# Substitutions in a minibinder against an Eisenbergiella DUF6673 protein

The target is a DUF6673 domain-containing protein from Eisenbergiella, possibly just one domain of it. The site is mostly helical and mixes hydrophobic side chains with charged ones, chiefly acidic.

Target sequence: MSKIIGSIKQFDDGIRLVTINEAGDTAAISINDPTFIERFTDFFDWFGKGGDELTSFIEQKEGEKLTLDAIAETANKRVELCKKARDRIDELFGEGTCKKTFGVDIPDEVCIMEFVEKMIPFINATFEERGQHIDRKYSRNRKGARSKQRTKAELIEDYGSGTEV

Starting minibinder, 67 residues: MSESSRDRRFRRRNRRLRRRMRRYFKALLRLFGIDPDDLDYEEVSRIARLFYSDGGAEEVYRALARR

In silico complex, binder last:
Amino acid sequence: MSKIIGSIKQFDDGIRLVTINEAGDTAAISINDPTFIERFTDFFDWFGKGGDELTSFIEQKEGEKLTLDAIAETANKRVELCKKARDRIDELFGEGTCKKTFGVDIPDEVCIMEFVEKMIPFINATFEERGQHIDRKYSRNRKGARSKQRTKAELIEDYGSGTEV
Amino acid sequence: MSESSRDRRFRRRNRRLRRRMRRYFKALLRLFGIDPDDLDYEEVSRIARLFYSDGGAEEVYRALARR
Repeated sequence: MSKIIGSIKQFDDGIRLVTINEAGDTAAISINDPTFIERFTDFFDWFGKGGDELTSFIEQKEGEKLTLDAIAETANKRVELCKKARDRIDELFGEGTCKKTFGVDIPDEVCIMEFVEKMIPFINATFEERGQHIDRKYSRNRKGARSKQRTKAELIEDYGSGTEV
Repeated sequence: MSESSRDRRFRRRNRRLRRRMRRYFKALLRLFGIDPDDLDYEEVSRIARLFYSDGGAEEVYRALARR
């Protein structure tokens, strides 16, 4: 007793791709995930707090004799922070993002900071495009002839240029 | 409006992150007896990265001693 009563055009899964290396590998921005912006925003504060904790740990050692154990413990705390940052980035942008971006499993703090800073304009452009898409889809009388900044959105999706046209 | 606010929020958070990480890198340099107060962010970052590569800490000490 089932009957097709119509069709829905292609489902937009909300994934937008950013090329992250010369081989054409991509990071994914998930615009249909309502937690994406907040998780990306929270990363800055979380990672900064990790840096503060390392600062405090190291400064406690300045009043003590420097030992190989203190150096090793500092290195271990650094590796633990960078591992967790890699996990968060890969959860945000897709499994293997850090490995494909940096060529190493656990990127250092500078790599991590550069990556998230560089993603800011792509995330902004992607969510700006989503707003224009929704506006066009659900607005029947808007004069939006010049509302689209097509050059930036097109450049951001150069790897996936045929993904959602 | 929300796009502009989002960008300002991201950039403010990024600037704060960079300040917090610079503080951490400077603490690391001080632990190894290197005075970071005359180094800019790029110099501090480059030196911090060398501490955890193979032979990096020794190489950093040698490079700084030549100056």

All structures and binding outcomes here are computed, so read them as predictions rather than measurements. Each variant changes the binder and is compared with the incumbent, the best design so far.

## Met21Asp

What happens when Met21Asp puts an acid into the binder's first helix?

Prediction: Predicted affinity falls sharply. Met21 lies against target Phe47, Gly51 and Met113, whereas the variant cannot be placed reliably on the target. Burying a charge in this nonpolar patch is probably costly.

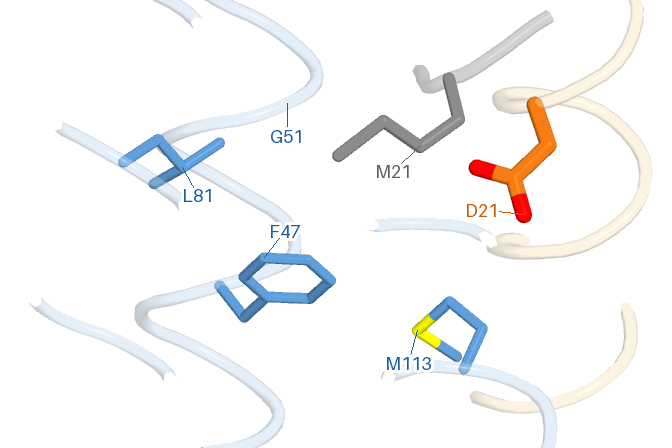
Met21Asp near target Phe47, Gly51, Leu81 and Met113, with the old side chain gray, the new one orange and target residues blue. Throughout, dashed lines are the polar contacts of just the one model drawn; the discussion ignores those that don't recur across predictions.

## Arg13Leu and Leu17Phe

How does the first helix fare with Arg13Leu and Leu17Phe together?

Prediction: Predicted binding is weaker. Binder position 13 keeps target Thr41 but loses Phe44 and a salt bridge to Asp45. Phe17 retains leucine's contacts with target Phe44, Phe47 and Met113 and adds Val116. The lost bridge, the added bulk or both could be responsible.

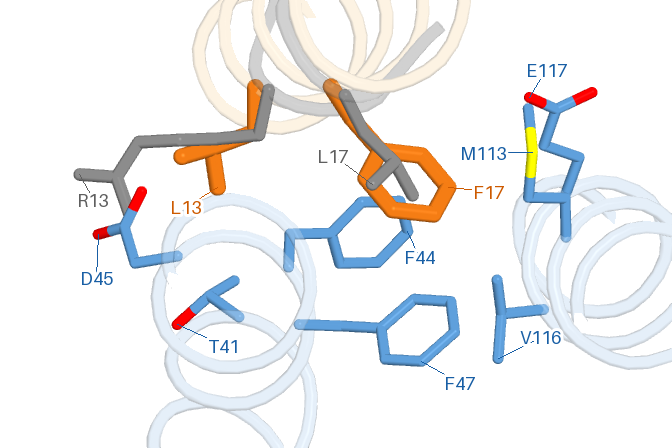
Arg13Leu and Leu17Phe with target Thr41, Phe44, Asp45, Phe47 and Met113.

## Tyr24Phe

What does removing a first-helix hydroxyl through Tyr24Phe do?

Prediction: Predicted binding is essentially unchanged. The ring stays against target Leu54 and Ile58, gains Arg78, and loses Gly51 and Glu109. The hydroxyl's hydrogen bond to that glutamate appears dispensable.

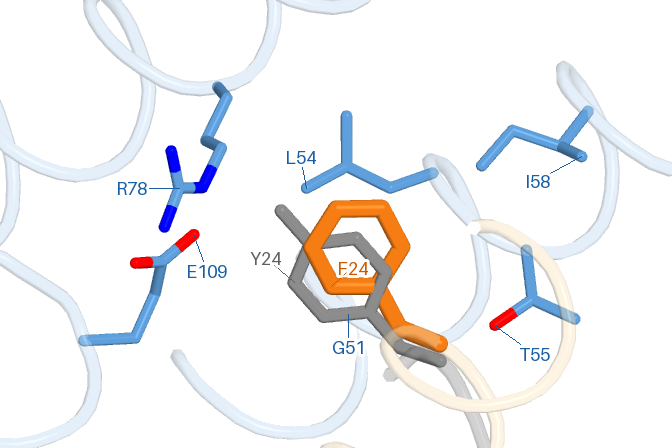
Tyr24Phe among target Leu54, Ile58, Arg78 and Glu109.

## Leu17Tyr

What follows when Leu17Tyr brings in a ring with a polar tip?

Prediction: Predicted binding is greatly reduced. Leucine nestles against target Phe44, Phe47 and Met113, but tyrosine yields no dependable model of the complex. Its size or its hydroxyl may be hard to accommodate among these hydrophobic neighbours.

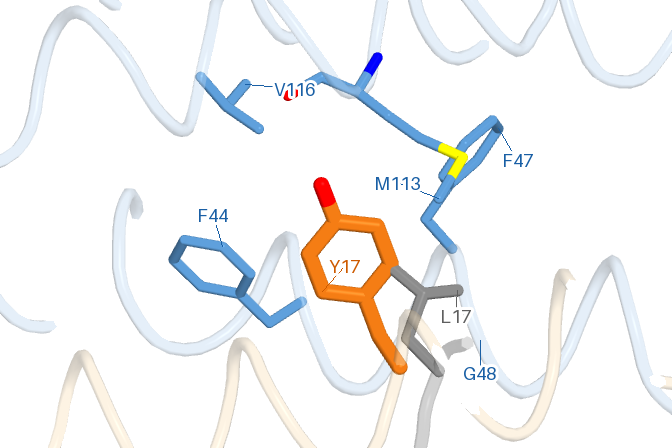
Leu17Tyr beside target Phe44, Phe47 and Met113.

## Arg18Lys

Does Arg18Lys, trading one positive charge for another in the first helix, matter?

Prediction: Predicted affinity holds about level. Lysine preserves the salt bridge to target Glu117 and adds contact with Met113, suggesting that either basic residue serves.

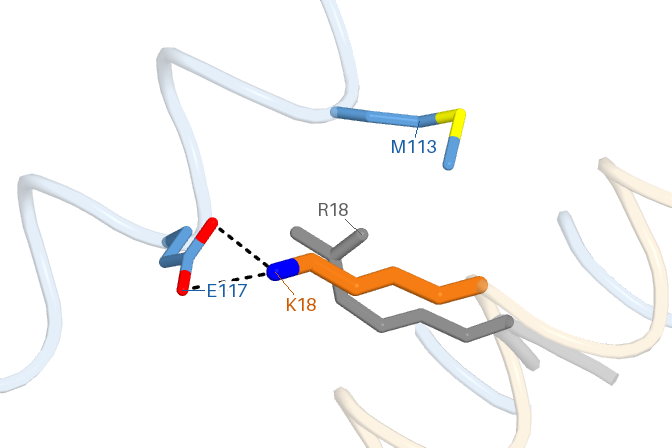
Arg18Lys with target Met113 and Glu117.

## Phe10Ile

How does Phe10Ile, a smaller hydrophobe early in the first helix, compare?

Prediction: Predicted binding is about the same. Isoleucine keeps target Phe40, Thr41 and Ile120 while giving up Ile37, Ile123 and Asn124. Covering part of this patch may be enough. The starting design remains the incumbent.

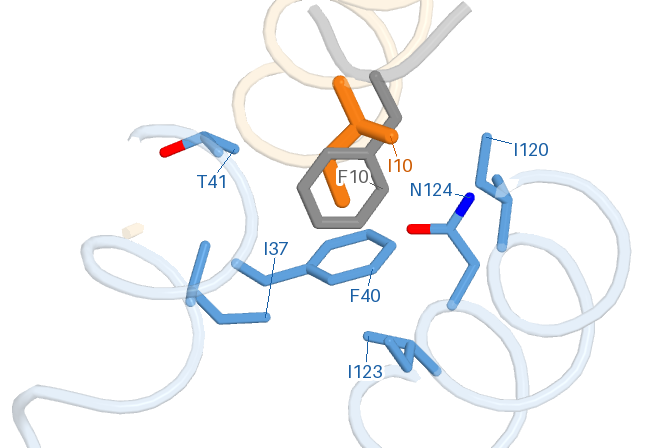
Phe10Ile amid target Ile37, Phe40, Thr41, Ile120, Ile123 and Asn124.

## Phe32His

What comes of Phe32His, a more polar ring late in the first helix?

Prediction: Predicted binding is improved, and this variant becomes the incumbent. Both rings touch target Ile71, so that contact alone does not explain the gain. Nearby, binder Leu31 now reaches target Ile71 and binder Leu28 meets target Arg78. The smaller ring may let this end of the helix settle differently.

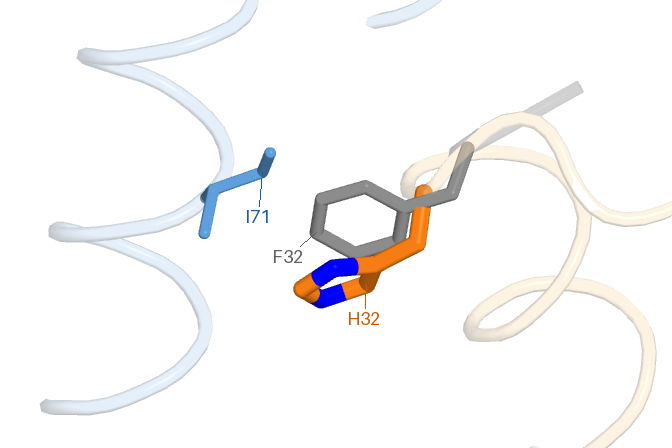
Phe32His next to target Ile71.

## Arg6Phe

What does Arg6Phe do near the beginning of that helix?

Prediction: Predicted affinity barely moves. Position 6 keeps target Ile37 and exchanges a hydrogen bond to Asn124 for packing against Phe127, plausibly an even trade.

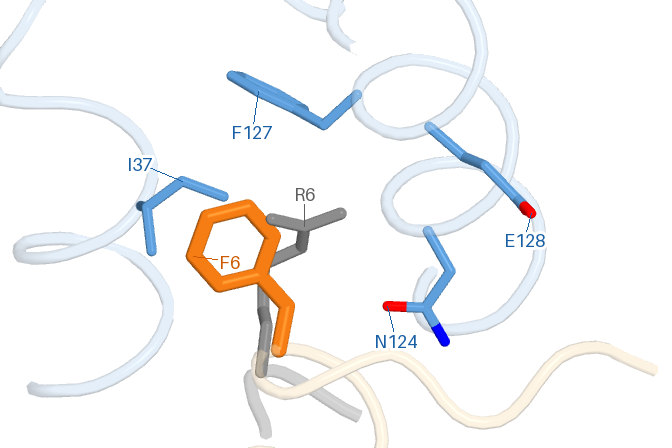
Arg6Phe with target Ile37, Asn124, Phe127 and Glu128.

## Arg30Pro

How does the first helix respond to Arg30Pro?

Prediction: Predicted affinity falls. Arginine only grazes target Glu62, and proline only grazes Leu66, yet binder Leu31 and His32 both lose target Ile71. Proline cannot donate a backbone hydrogen bond and probably distorts the helix that positions them.

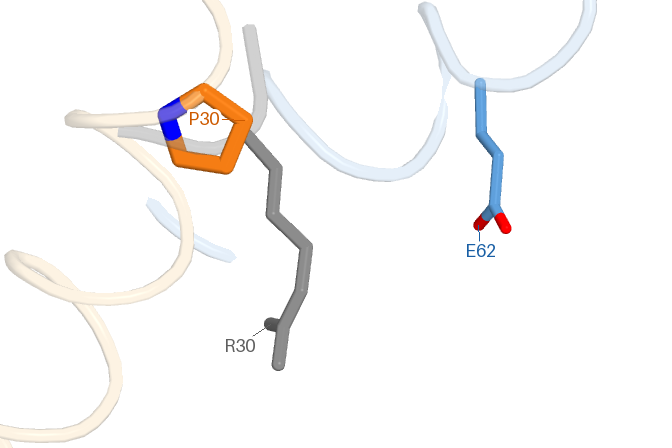
Arg30Pro near target Glu62.

## Asn14Leu

What if Asn14Leu replaces a first-helix amide with a hydrocarbon?

Prediction: Predicted binding is effectively unchanged. Asparagine touches target Phe44 and Glu117, while leucine keeps only Glu117. The extra hydrophobicity apparently finds no new partner.

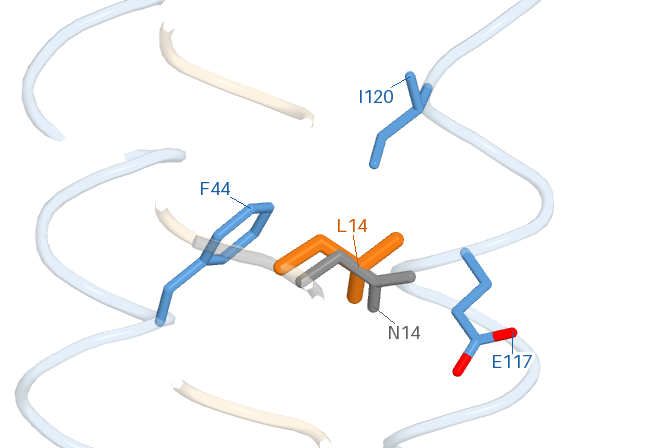
Asn14Leu beside target Phe44, Glu117 and Ile120.

## Leu17Phe and Ala48Gln

Where does Leu17Phe lead when paired with Ala48Gln in the second helix?

Prediction: Predicted binding is much weaker. Phe17 adds target Met113 to Phe44 and Phe47. Binder Gln48 touches target Val110 but lacks alanine's backbone hydrogen bond to target Arg78. Either larger side chain might disturb the fit, and their effects cannot be separated.

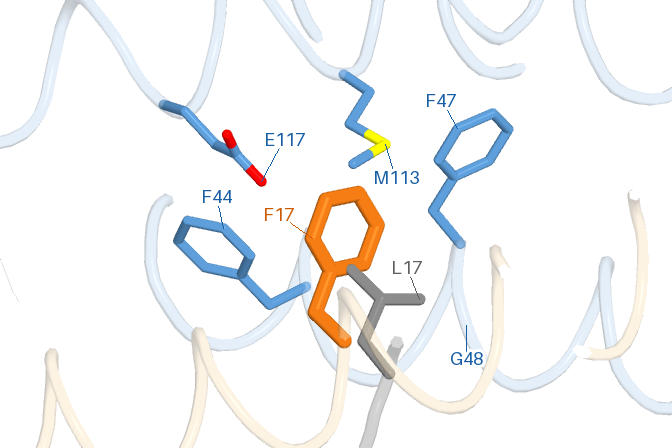
Leu17Phe with target Phe44, Phe47, Met113 and Glu117.

## Asn14Lys and His32Leu

What do Asn14Lys and His32Leu do in combination?

Prediction: Predicted binding is reduced. Lys14 keeps target Glu117 and swaps Phe44 for Ile120, without forming a salt bridge. Leu32 loses target Ile71 and finds no lasting replacement. That loss is a plausible cause, though the lysine may contribute.

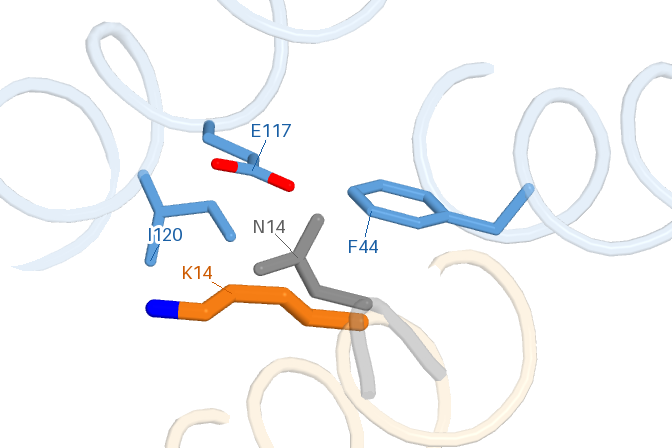
Asn14Lys near target Phe44, Glu117 and Ile120.

## Tyr24Phe alongside His32

How does Tyr24Phe behave now that the binder carries His32?

Prediction: Predicted binding is again about unchanged. Hydrogen bonds to target Arg78 and Glu109 disappear, while packing against Gly51, Leu54, Ile58 and Arg78 persists, as does the backbone hydrogen bond to Thr55. The ring seems sufficient here.

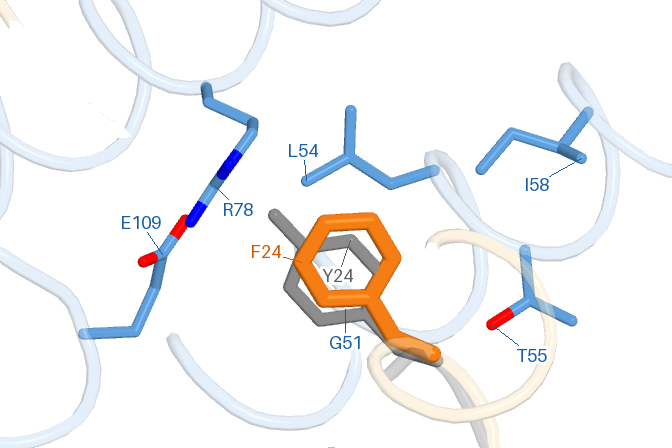
Tyr24Phe with target Gly51, Leu54, Thr55, Ile58, Arg78 and Glu109.

## Glu3Gly and Arg16Phe

What results from Glu3Gly in the opening loop plus Arg16Phe in the first helix?

Prediction: Predicted affinity stays roughly where it was. Glycine removes a like charge near target Glu128, along with most of that contact. Arg16 merely brushes target Asp45, and phenylalanine has no consistent partner. Both positions look peripheral.

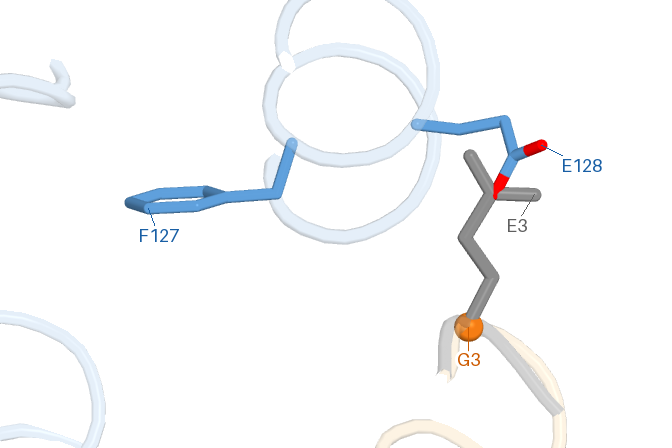
Glu3Gly beside target Phe127 and Glu128.

## Leu17Phe and His32Phe

What happens with Leu17Phe when His32Phe restores the original ring at position 32?

Prediction: Predicted affinity falls steeply. Phe32 still touches target Ile71, and Phe17 adds target Gly48 and Met113 to Phe44 and Phe47. Undoing the earlier gain probably explains part of the drop. Every variant with an aromatic residue at position 17 also fares worse, which suggests crowding despite the added contacts.

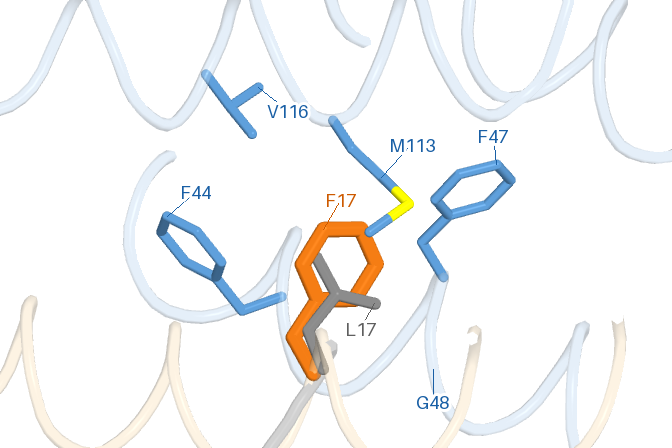
Leu17Phe among target Phe44, Phe47, Gly48, Met113 and Val116.

## Tyr52Phe and Gly56Asn

How do Tyr52Phe in the second helix and Gly56Asn in a loop affect the design?

Prediction: Predicted binding is stronger, and both substitutions are kept. Phe52 gives up hydrogen bonds to target Arg78 and Glu109, still rests against both and Asp108, and gains Val110. Position 56 makes no stable target contact before or after. Better nonpolar packing or an altered loop could explain the gain, but neither substitution is tested alone.

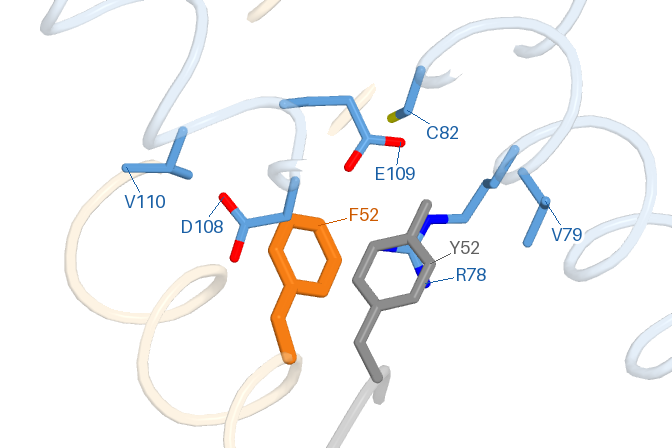
Tyr52Phe with target Arg78, Asp108, Glu109 and Val110.

## What this target wants from a binder

The best design carries Phe32His, Tyr52Phe and Gly56Asn, and its predicted binding is far stronger than that of the start.

Final sequence: MSESSRDRRFRRRNRRLRRRMRRYFKALLRLHGIDPDDLDYEEVSRIARLFFSDGNAEEVYRALARR

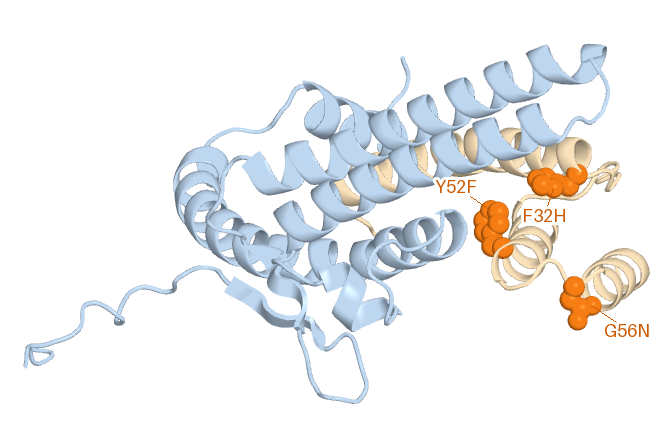
The final complex, with the target pale blue, the binder pale orange and the side chains changed by Phe32His, Tyr52Phe and Gly56Asn as orange spheres.

The predictions favor a long helix with a well-fitted hydrophobic face. Binder Leu17 and Met21 supply nonaromatic side chains to the patch around target Phe47 and Met113. Binder position 10 accepts phenylalanine or isoleucine, and position 24 tyrosine or phenylalanine. Alongside, binder Arg13, Arg18 and Arg20 pair with target Asp45, Glu117 and Asp52, and lysine also serves at 18.

They also favor histidine at binder position 32, against target Ile71, and binder Phe52 together with Asn56. They disfavor an acid at 21, aromatic bulk at 17 and proline at 30. Extra contacts alone are a poor guide to predicted affinity on this surface.